# Substitutions in a nanobody against a TonB C-terminal domain protein

The target, a TonB C-terminal domain-containing protein from Betaproteobacteria: MGSPGGSVITESSASGETVDGLRGYRLAIATQARRFKRYPAQAMASGWAGSAEIRIEIDSEGRPRATTVARSSGHESLDRAALTMIEAGALRARLPESLRGKAFAVVLPVVFNLDDE

The starting nanobody: QVQLQESGGGLVQAGGSLTLSCAVSGLISSILVVGWFRQAPGKEREFVAAILARSGSTYYTDSVKGRFTISRDNAKNTVFLQMNSLKPEDTAVYYCAAYVRDPGASPGDNSGTHYWGQGTQVTVSS

The predicted pose of the binder on its target:
């Protein structure tokens, strides 16, 4: 938040190839992030589960500027694991050409479900 | 409704070993996770180890990795904590706990309730 000089592009505000780029980038992050998912052991033992939505902002130079919890899972440890996972995936995801030079944000869900472990 | 009864605690010298047992009864099919927790005097209860009911995957807090092993015997409905290379800082009351899916919850709905045993004392002397 707090962006003097304009707002970032999101899937809801974009059109054309920019929307396709945002969707592709979100998928690329999710694909790369999968191997960095770490269900905290204390959370598993406590029965904590749920879904977090993680927002990542990329500046016009392609650099991550903020990774934040847009919607909490209800558990701080799960939210922190989700943030770390998305950050790791974003460092490894290729930026689509349609997004070069643009400041934008994407939101990714991270699901923690005991039945999947 | 699940009942848990720990046993196997006692006094042991540093470097020694103990095996804790947790006998589980009641609605066993609804258990999602069984774990061991411990509480030293003046400290908050802390996670030690867990085993997932479906997959059998095991997890440990960092301070016990390589020394403690959680396992289960499904025929006896018993979960074990093998504790090796014990240190004085392992001294605590050890609790077995089960996280049990709420009645009527669907697969994928992890709403549940914890059931706790009464605890067993482990004392490690130097």
């Amino acid at each position: 938040m707090g962006s003097p000089g304009g707002s970032v592009i999101t899937e809801s505000s974009a059109s054309g190839e920019t929307v396709d780029g945002l969707r592709g980038y979100r998928l690329a992050i999710a694909t790369q992030a999968r191997r960095f998912k770490r269900y905290p052991a204390q959370a598993m033992a406590s029965g904590w589960a749920g879904s977090a939505e993680i927002r990542i902002e990329i500046d016009s130079e392609g650099r991550p500027r903020a990774t934040t919890v847009a919607r909490s899972s209800g558990h701080e440890s799960l939210d922190r694991a989700a943030l770390t996972m998305i950050e790791a995936g974003a460092l490894r995801a290729r930026l689509p050409e349609s997004l070069r030079g643009k400041a934008f944000a994407v939101v990714l869900p991270v699901v923690f479900n005991l039945d999947d472990e | 409704q699940v009942q848990l009864q720990e046993s196997g605690g006692g006094l042991v010298q540093a470097g020694g070993s103990l095996t804790l047992s947790c006998a589980v009864s009641g609605l066993i099919s609804s258990i999602l996770v069984v774990g061991w927790f411990r509480q030293a005097p003046g400290k908050e209860r802390e996670f030690v180890a867990a085993i997932l009911a479906r997959s059998g995957s095991t997890y440990y807090t960092d301070s016990v990795k390589g020394r403690f092993t959680i396992s289960r015997d499904n025929a006896k409905n018993t979960v074990f904590l093998q504790m090796n290379s014990l240190k004085p800082e392992d001294t605590a009351v050890y609790y077995c706990a089960a996280y049990v899916r709420d009645p009527g919850a669907s697969p994928g709905d992890n709403s549940g309730t914890h059931y706790w045993g009464q605890g067993t004392q482990v004392t490690v002397s130097s």

Residues are numbered sequentially along each chain, without an antibody numbering scheme. The site combines a helical stretch of the target, including A41, M44 and A45, with its tail from N113 to E117. The nanobody's framework residues F37 and F47 rest on the helix, and all three CDR loops contribute contacts.

All structures and outcomes here come from computer prediction rather than measurement. Each design is compared with the parent sequence, meaning the best one so far.

## 1. G108Y

What happens when tyrosine replaces G108 in CDR3? The design is predicted to bind more weakly. In the parent sequence, the glycine backbone hydrogen-bonds to the target's N113 and D115, whereas the variant has no reliable placement. The new side chain may disturb how this loop meets the tail.

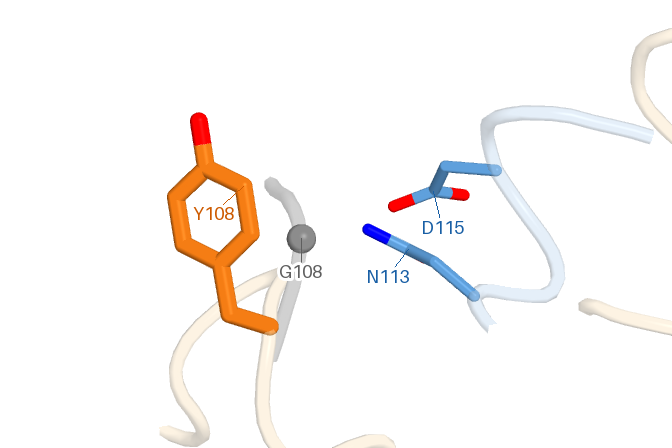
G108Y beside target N113 and D115, with the old side chain gray, the new one orange and target residues blue. Dashes in these pictures mark polar contacts in a single prediction; the text goes by what most predictions agree on, which may be fewer bonds.

## 2. L52E

How does glutamate fare at position 52 in CDR2? Predicted binding weakens. L52 lies against the target's M44 and E117, but E52 yields no dependable complex. A negative charge plausibly suits neither the nonpolar methionine nor the acidic glutamate.

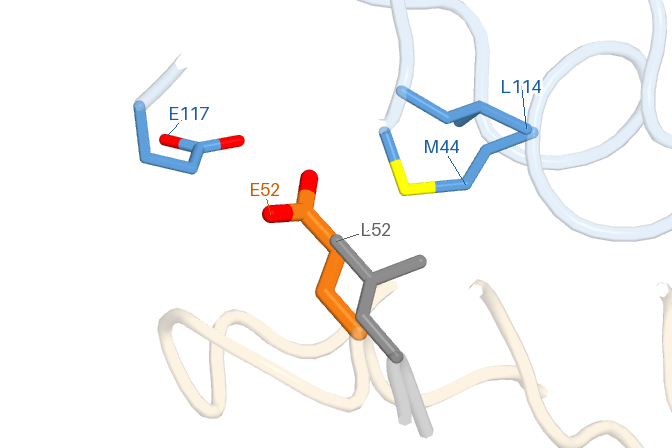
L52E with target M44, L114 and E117.

## 3. L52Y

And with tyrosine at position 52? This design is also predicted to bind more weakly, and its position on the target is uncertain. Tyrosine is uncharged, so the difficulty may be fitting a rigid ring where leucine meets the target's M44 and E117.

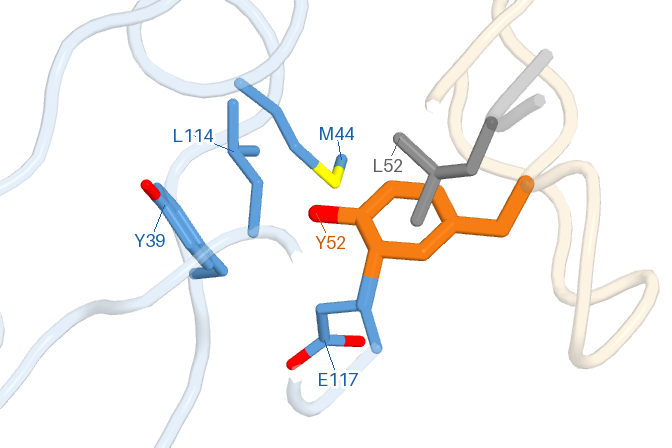
L52Y with target Y39, M44, L114 and E117.

## 4. L52F+P107R

What follows from pairing L52F with P107R in CDR3? Weaker binding is predicted, with no trustworthy pose. Phenylalanine again puts a ring beside the target's M44 and E117, while arginine replaces a proline that only grazes the target's D115. Either substitution could be responsible.

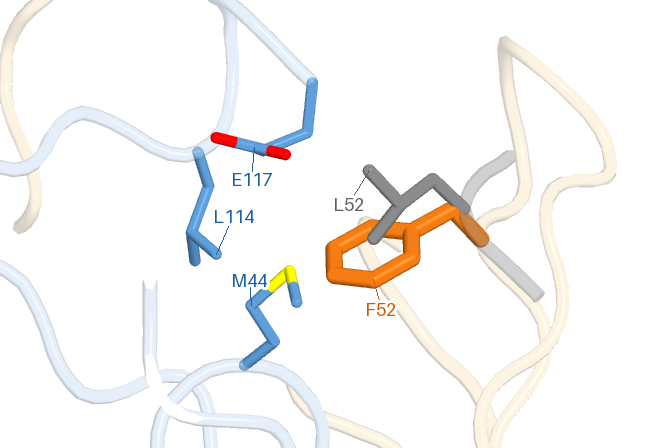
L52F with target M44, L114 and E117.

## 5. R101D

What does reversing the charge at CDR3 position 101 do? The design is expected to bind more weakly. R101 forms a salt bridge with the target's D115, and the variant finds no convincing pose. Aspartate probably turns that attraction into repulsion.

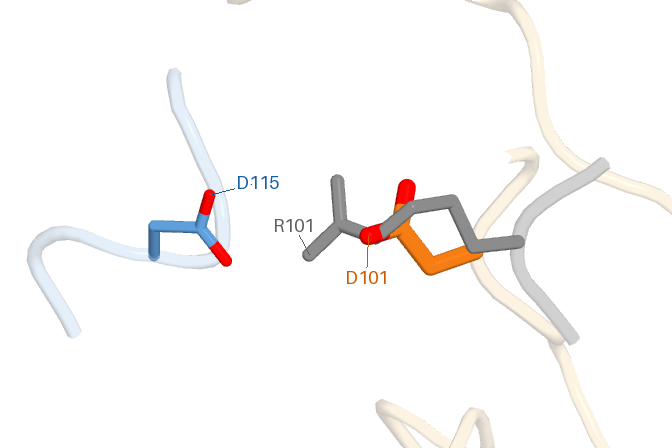
R101D with target D115.

## 6. V33A

How does the design respond when V33 in CDR1 shrinks to alanine? Its predicted affinity falls, and the modelled complex becomes unreliable. Valine touches both M44 and L114 of the target, spanning helix and tail. A lone methyl group is probably too short to cover these nonpolar side chains.

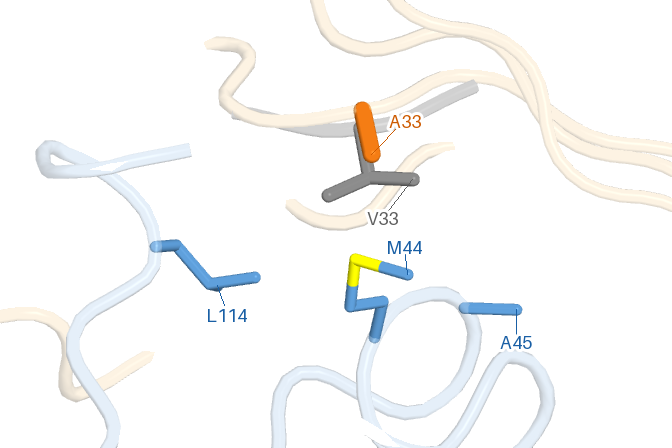
V33A, laid onto the parent sequence's pose, with target M44, A45 and L114.

## 7. G108A

What if G108 gains just a methyl group? The nanobody is predicted to bind more weakly. Without a dependable pose, the backbone hydrogen bonds to the target's N113 and D115 cannot be followed. Because alanine is small, the problem may be the loop's shape, as glycine allows backbone angles that alanine disfavors.

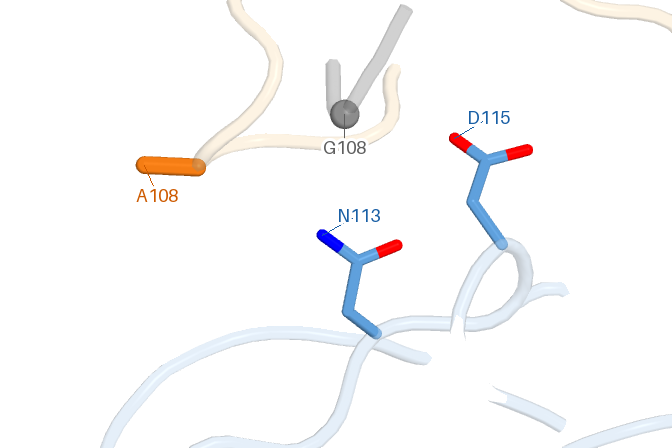
G108A, laid onto the parent sequence's pose, with target N113 and D115.

## 8. N110P

What comes of proline at CDR3 position 110? Modelled binding is weaker, and the placement is uncertain. N110 nestles against the target's A49 and L114 and hydrogen-bonds to the L114 backbone. Proline has no hydrogen-bond donor and restricts the loop, and either feature could upset this fit.

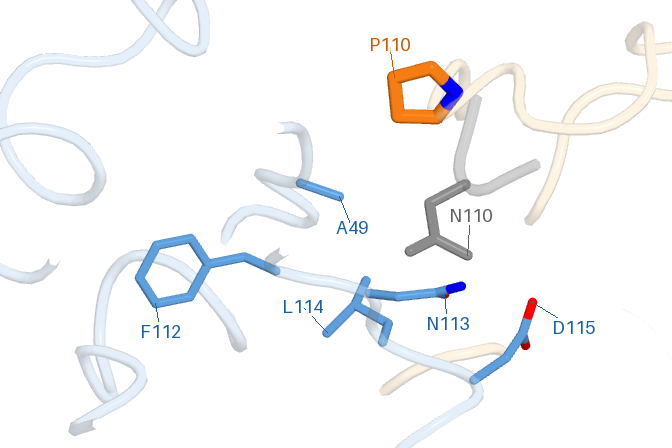
N110P with target A49, F112, N113, L114 and D115.

## 9. L32I+L52A

How do L32I in CDR1 and L52A act together? Predicted binding stays about the same, so neither is kept. I32 touches the target's L114 as leucine does, while A52 retains contact with the target's E117 but no longer reaches M44.

The binder's R54 gains a hydrogen bond to the target's D116 backbone, and S55 and Y59 gain bonds to target E117. Meanwhile, G108 loses its bond to target N113. These shifts may cancel out.

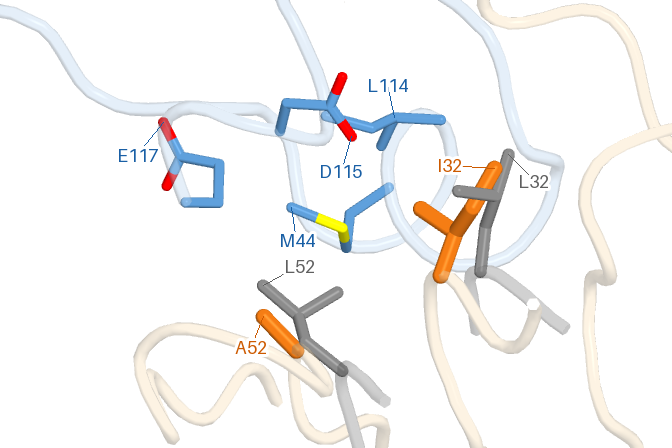
L32I+L52A with target M44, L114, D115 and E117.

## 10. A50S+L52V

What about A50S and L52V, both in CDR2? The pair is predicted to bind more weakly and gives no credible pose. Serine adds polarity where A50 brushes the target's A45, and valine branches closer to the backbone than the leucine that meets target M44 and E117. Their effects cannot be separated.

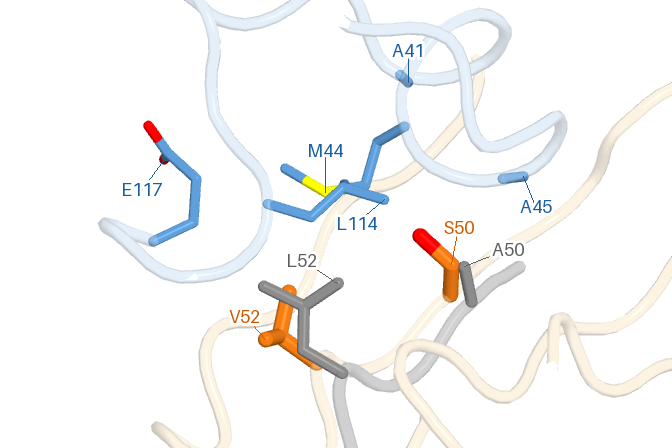
A50S+L52V with target A41, M44, A45, L114 and E117.

## 11. L52S

How does serine fare at position 52? The design is predicted to bind more tightly, and it becomes the parent sequence. S52 gives up leucine's contact with the target's M44, stays against E117 and adds a hydrogen bond to the E117 backbone. Nearby, the binder's A50 settles onto target A45, and Y59 hydrogen-bonds to target E117.

A small, neutral side chain with a hydroxyl seems to suit this spot. Alanine cannot offer that hydrogen bond, and the larger residues tried may fit less easily.

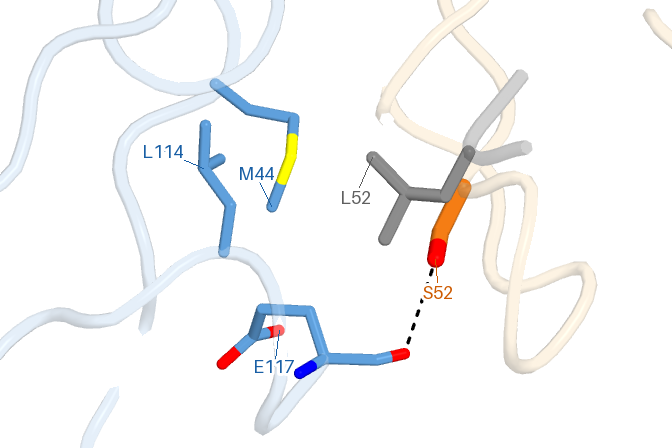
L52S with target M44, L114 and E117.

## 12. Y59G

What happens when CDR2 loses the side chain of Y59? Tighter binding is predicted, and Y59G is carried forward. Tyrosine lies against the target's Y39, A41 and M44 and hydrogen-bonds to E117, while glycine only skims A41. The contacts do not explain the gain, though removing the ring might ease crowding.

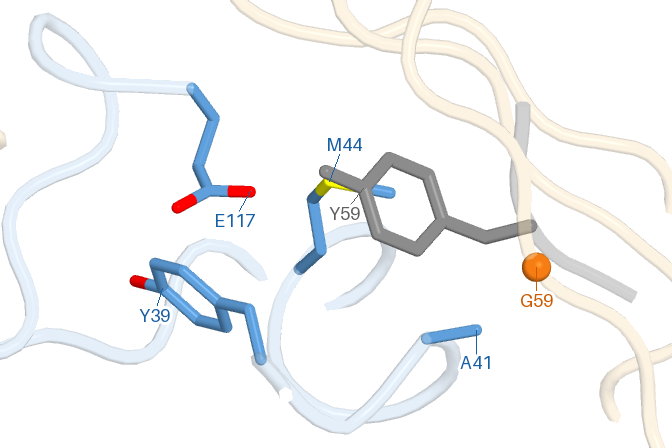
Y59G with target Y39, A41, M44 and E117.

## 13. L32Y

What does tyrosine do at position 32? Predicted affinity is essentially unchanged, and L32 stays. Y32 preserves contact with the target's L114 and also reaches D115, forming a hydrogen bond. The binder's V33 gains contact with target A45, and R54 with target E117.

However, the binder's A50 loses its packing on target A45, S52 loses its packing on target E117, and S55 loses its bond to the E117 backbone. The gains appear to be offset in CDR2.

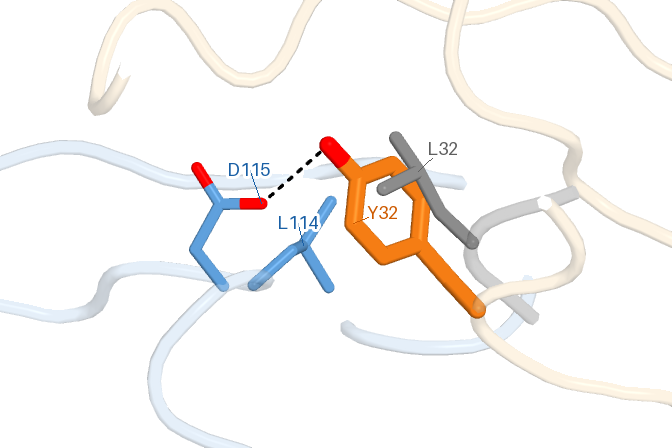
L32Y with target L114 and D115.

## 14. A50T

How does the interface respond to threonine at position 50? This design is predicted to bind more tightly and is the new parent sequence. Alanine touches only the target's A45, whereas threonine lies against A41, M44 and A45. The binder's N110 also gains a hydrogen bond to target D115.

Threonine probably fills space along the helix using a methyl group that serine lacks, although A50S is tried only alongside L52V.

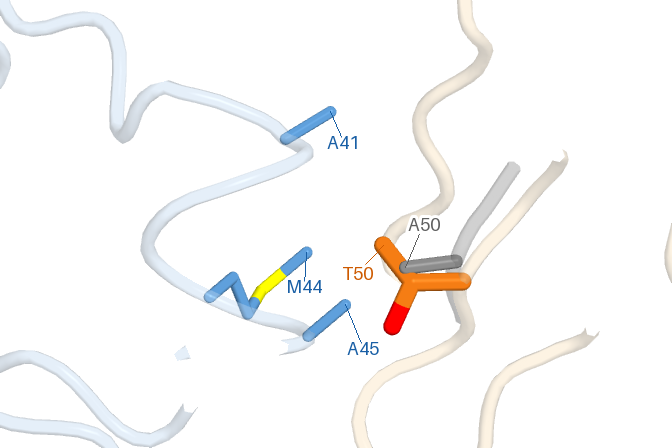
A50T with target A41, M44 and A45.

## 15. V33S

What follows when serine replaces V33? The design is predicted to bind more weakly. S33 hydrogen-bonds to the backbone of the target's M44 but loses valine's packing on M44 and L114, and the binder's N110 loses its bond to target D115. Together with V33A, this suggests that nonpolar bulk matters more here than an added hydrogen bond.

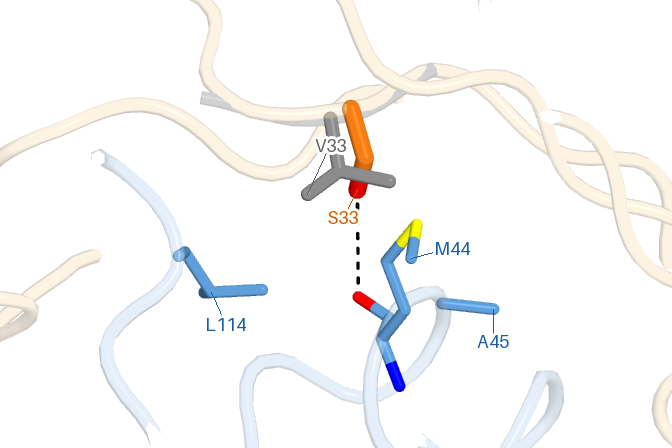
V33S with target M44, A45 and L114.

## 16. G108N

How does asparagine fare at position 108? Predicted binding holds roughly level, and glycine is retained. The backbone hydrogen bond to the target's D115 disappears, and N108 makes only glancing contact with target N113, so that bond seems dispensable here.

Asparagine adopts glycine-like backbone angles more readily than alanine or tyrosine, which could explain the contrast. The parent sequence has also changed since those designs, so the comparison is imperfect.

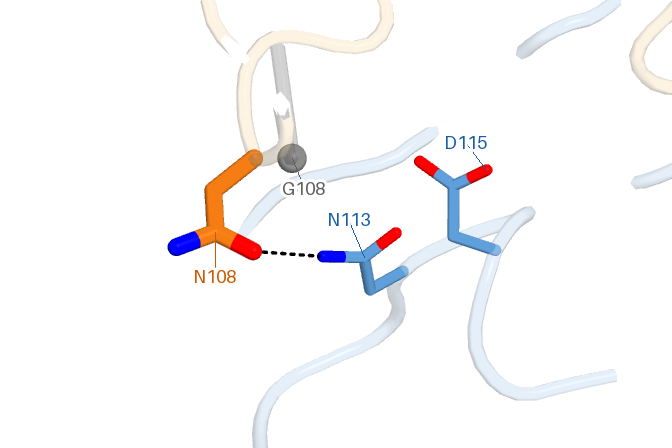
G108N with target N113 and D115.

## 17. V34M

What is the effect of methionine at CDR1 position 34? Modelled binding is much as before, and V34 remains. Neither side chain makes lasting contact with the target, so this exchange of nonpolar residues probably leaves the binding surface alone.

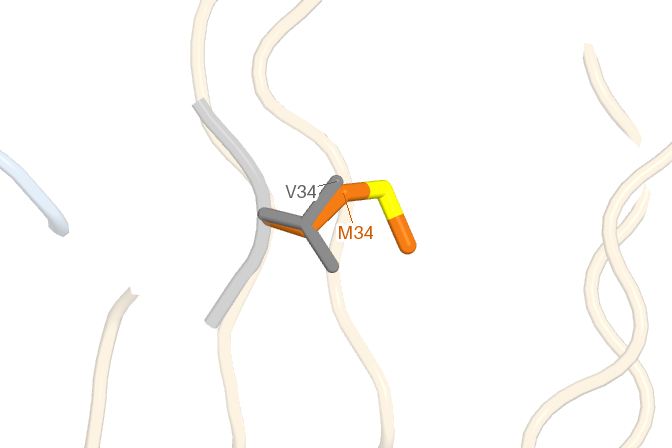
V34M, with no target residue near enough to be drawn.

## 18. T58P+D102Y

What results from T58P in CDR2 with D102Y in CDR3? The design is predicted to bind more tightly, and both substitutions are kept. Neither position touches the target consistently, before or after, so contacts do not account for the gain. Proline might stiffen CDR2, and losing aspartate might ease repulsion from the target's acidic tail, but neither substitution is tried alone.

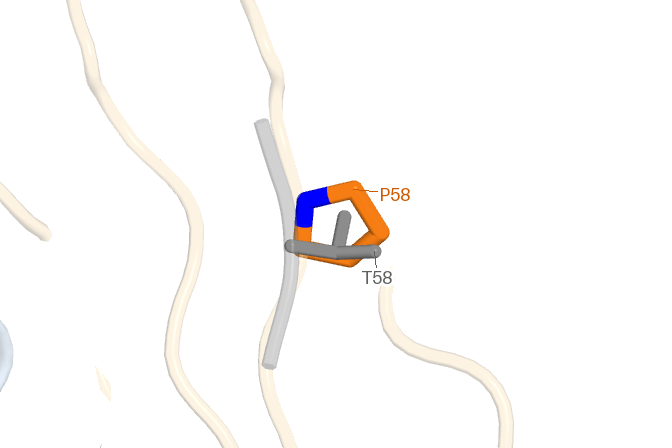
T58P, with no target residue near enough to be drawn.

## The resulting design

The best design overall carries A50T+L52S+T58P+Y59G+D102Y: QVQLQESGGGLVQAGGSLTLSCAVSGLISSILVVGWFRQAPGKEREFVATISARSGSPGYTDSVKGRFTISRDNAKNTVFLQMNSLKPEDTAVYYCAAYVRYPGASPGDNSGTHYWGQGTQVTVSS

It is predicted to bind far more tightly than the starting nanobody, with moderate confidence in the modelled interface.

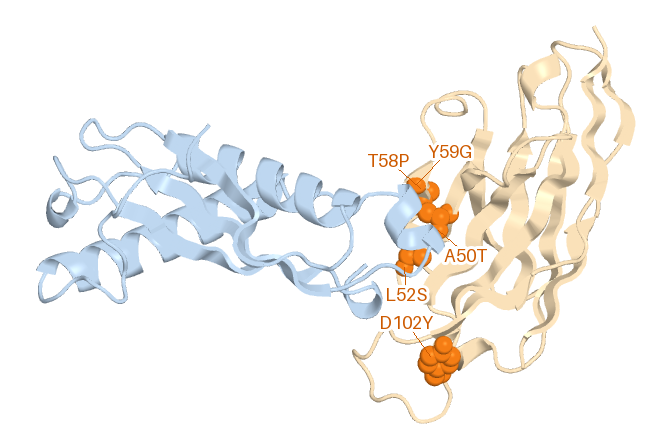
The whole final complex, with the target pale blue, the binder pale orange and side chains that differ from the start as orange spheres.

## What this target wants from a binder

The predictions favor close packing on the target's A41, M44, A45 and L114. On the binder, that means valine's nonpolar bulk at 33 and threonine at 50. The binder's F37, F47 and Y99 add aromatic contacts, and its H114 hydrogen-bonds to the target's A45 backbone, though none of these is varied.

Along the target's tail, the predictions favor polar partners: a positive R101 for target D115, N110 for the target's L114 backbone, and a small S52 for its E117 backbone. The binder's R54 and S55 supply further bonds to the tail's backbone. Glycine is preferred over tyrosine at 59, and P58 with Y102 is favored as a pair, for reasons the contacts leave open. Position 32 accepts other large side chains without gain, and 108 accepts glycine or asparagine.

The predictions argue against alanine or serine at 33, glutamate or an aromatic ring at 52, aspartate at 101, alanine or tyrosine at 108, and proline at 110.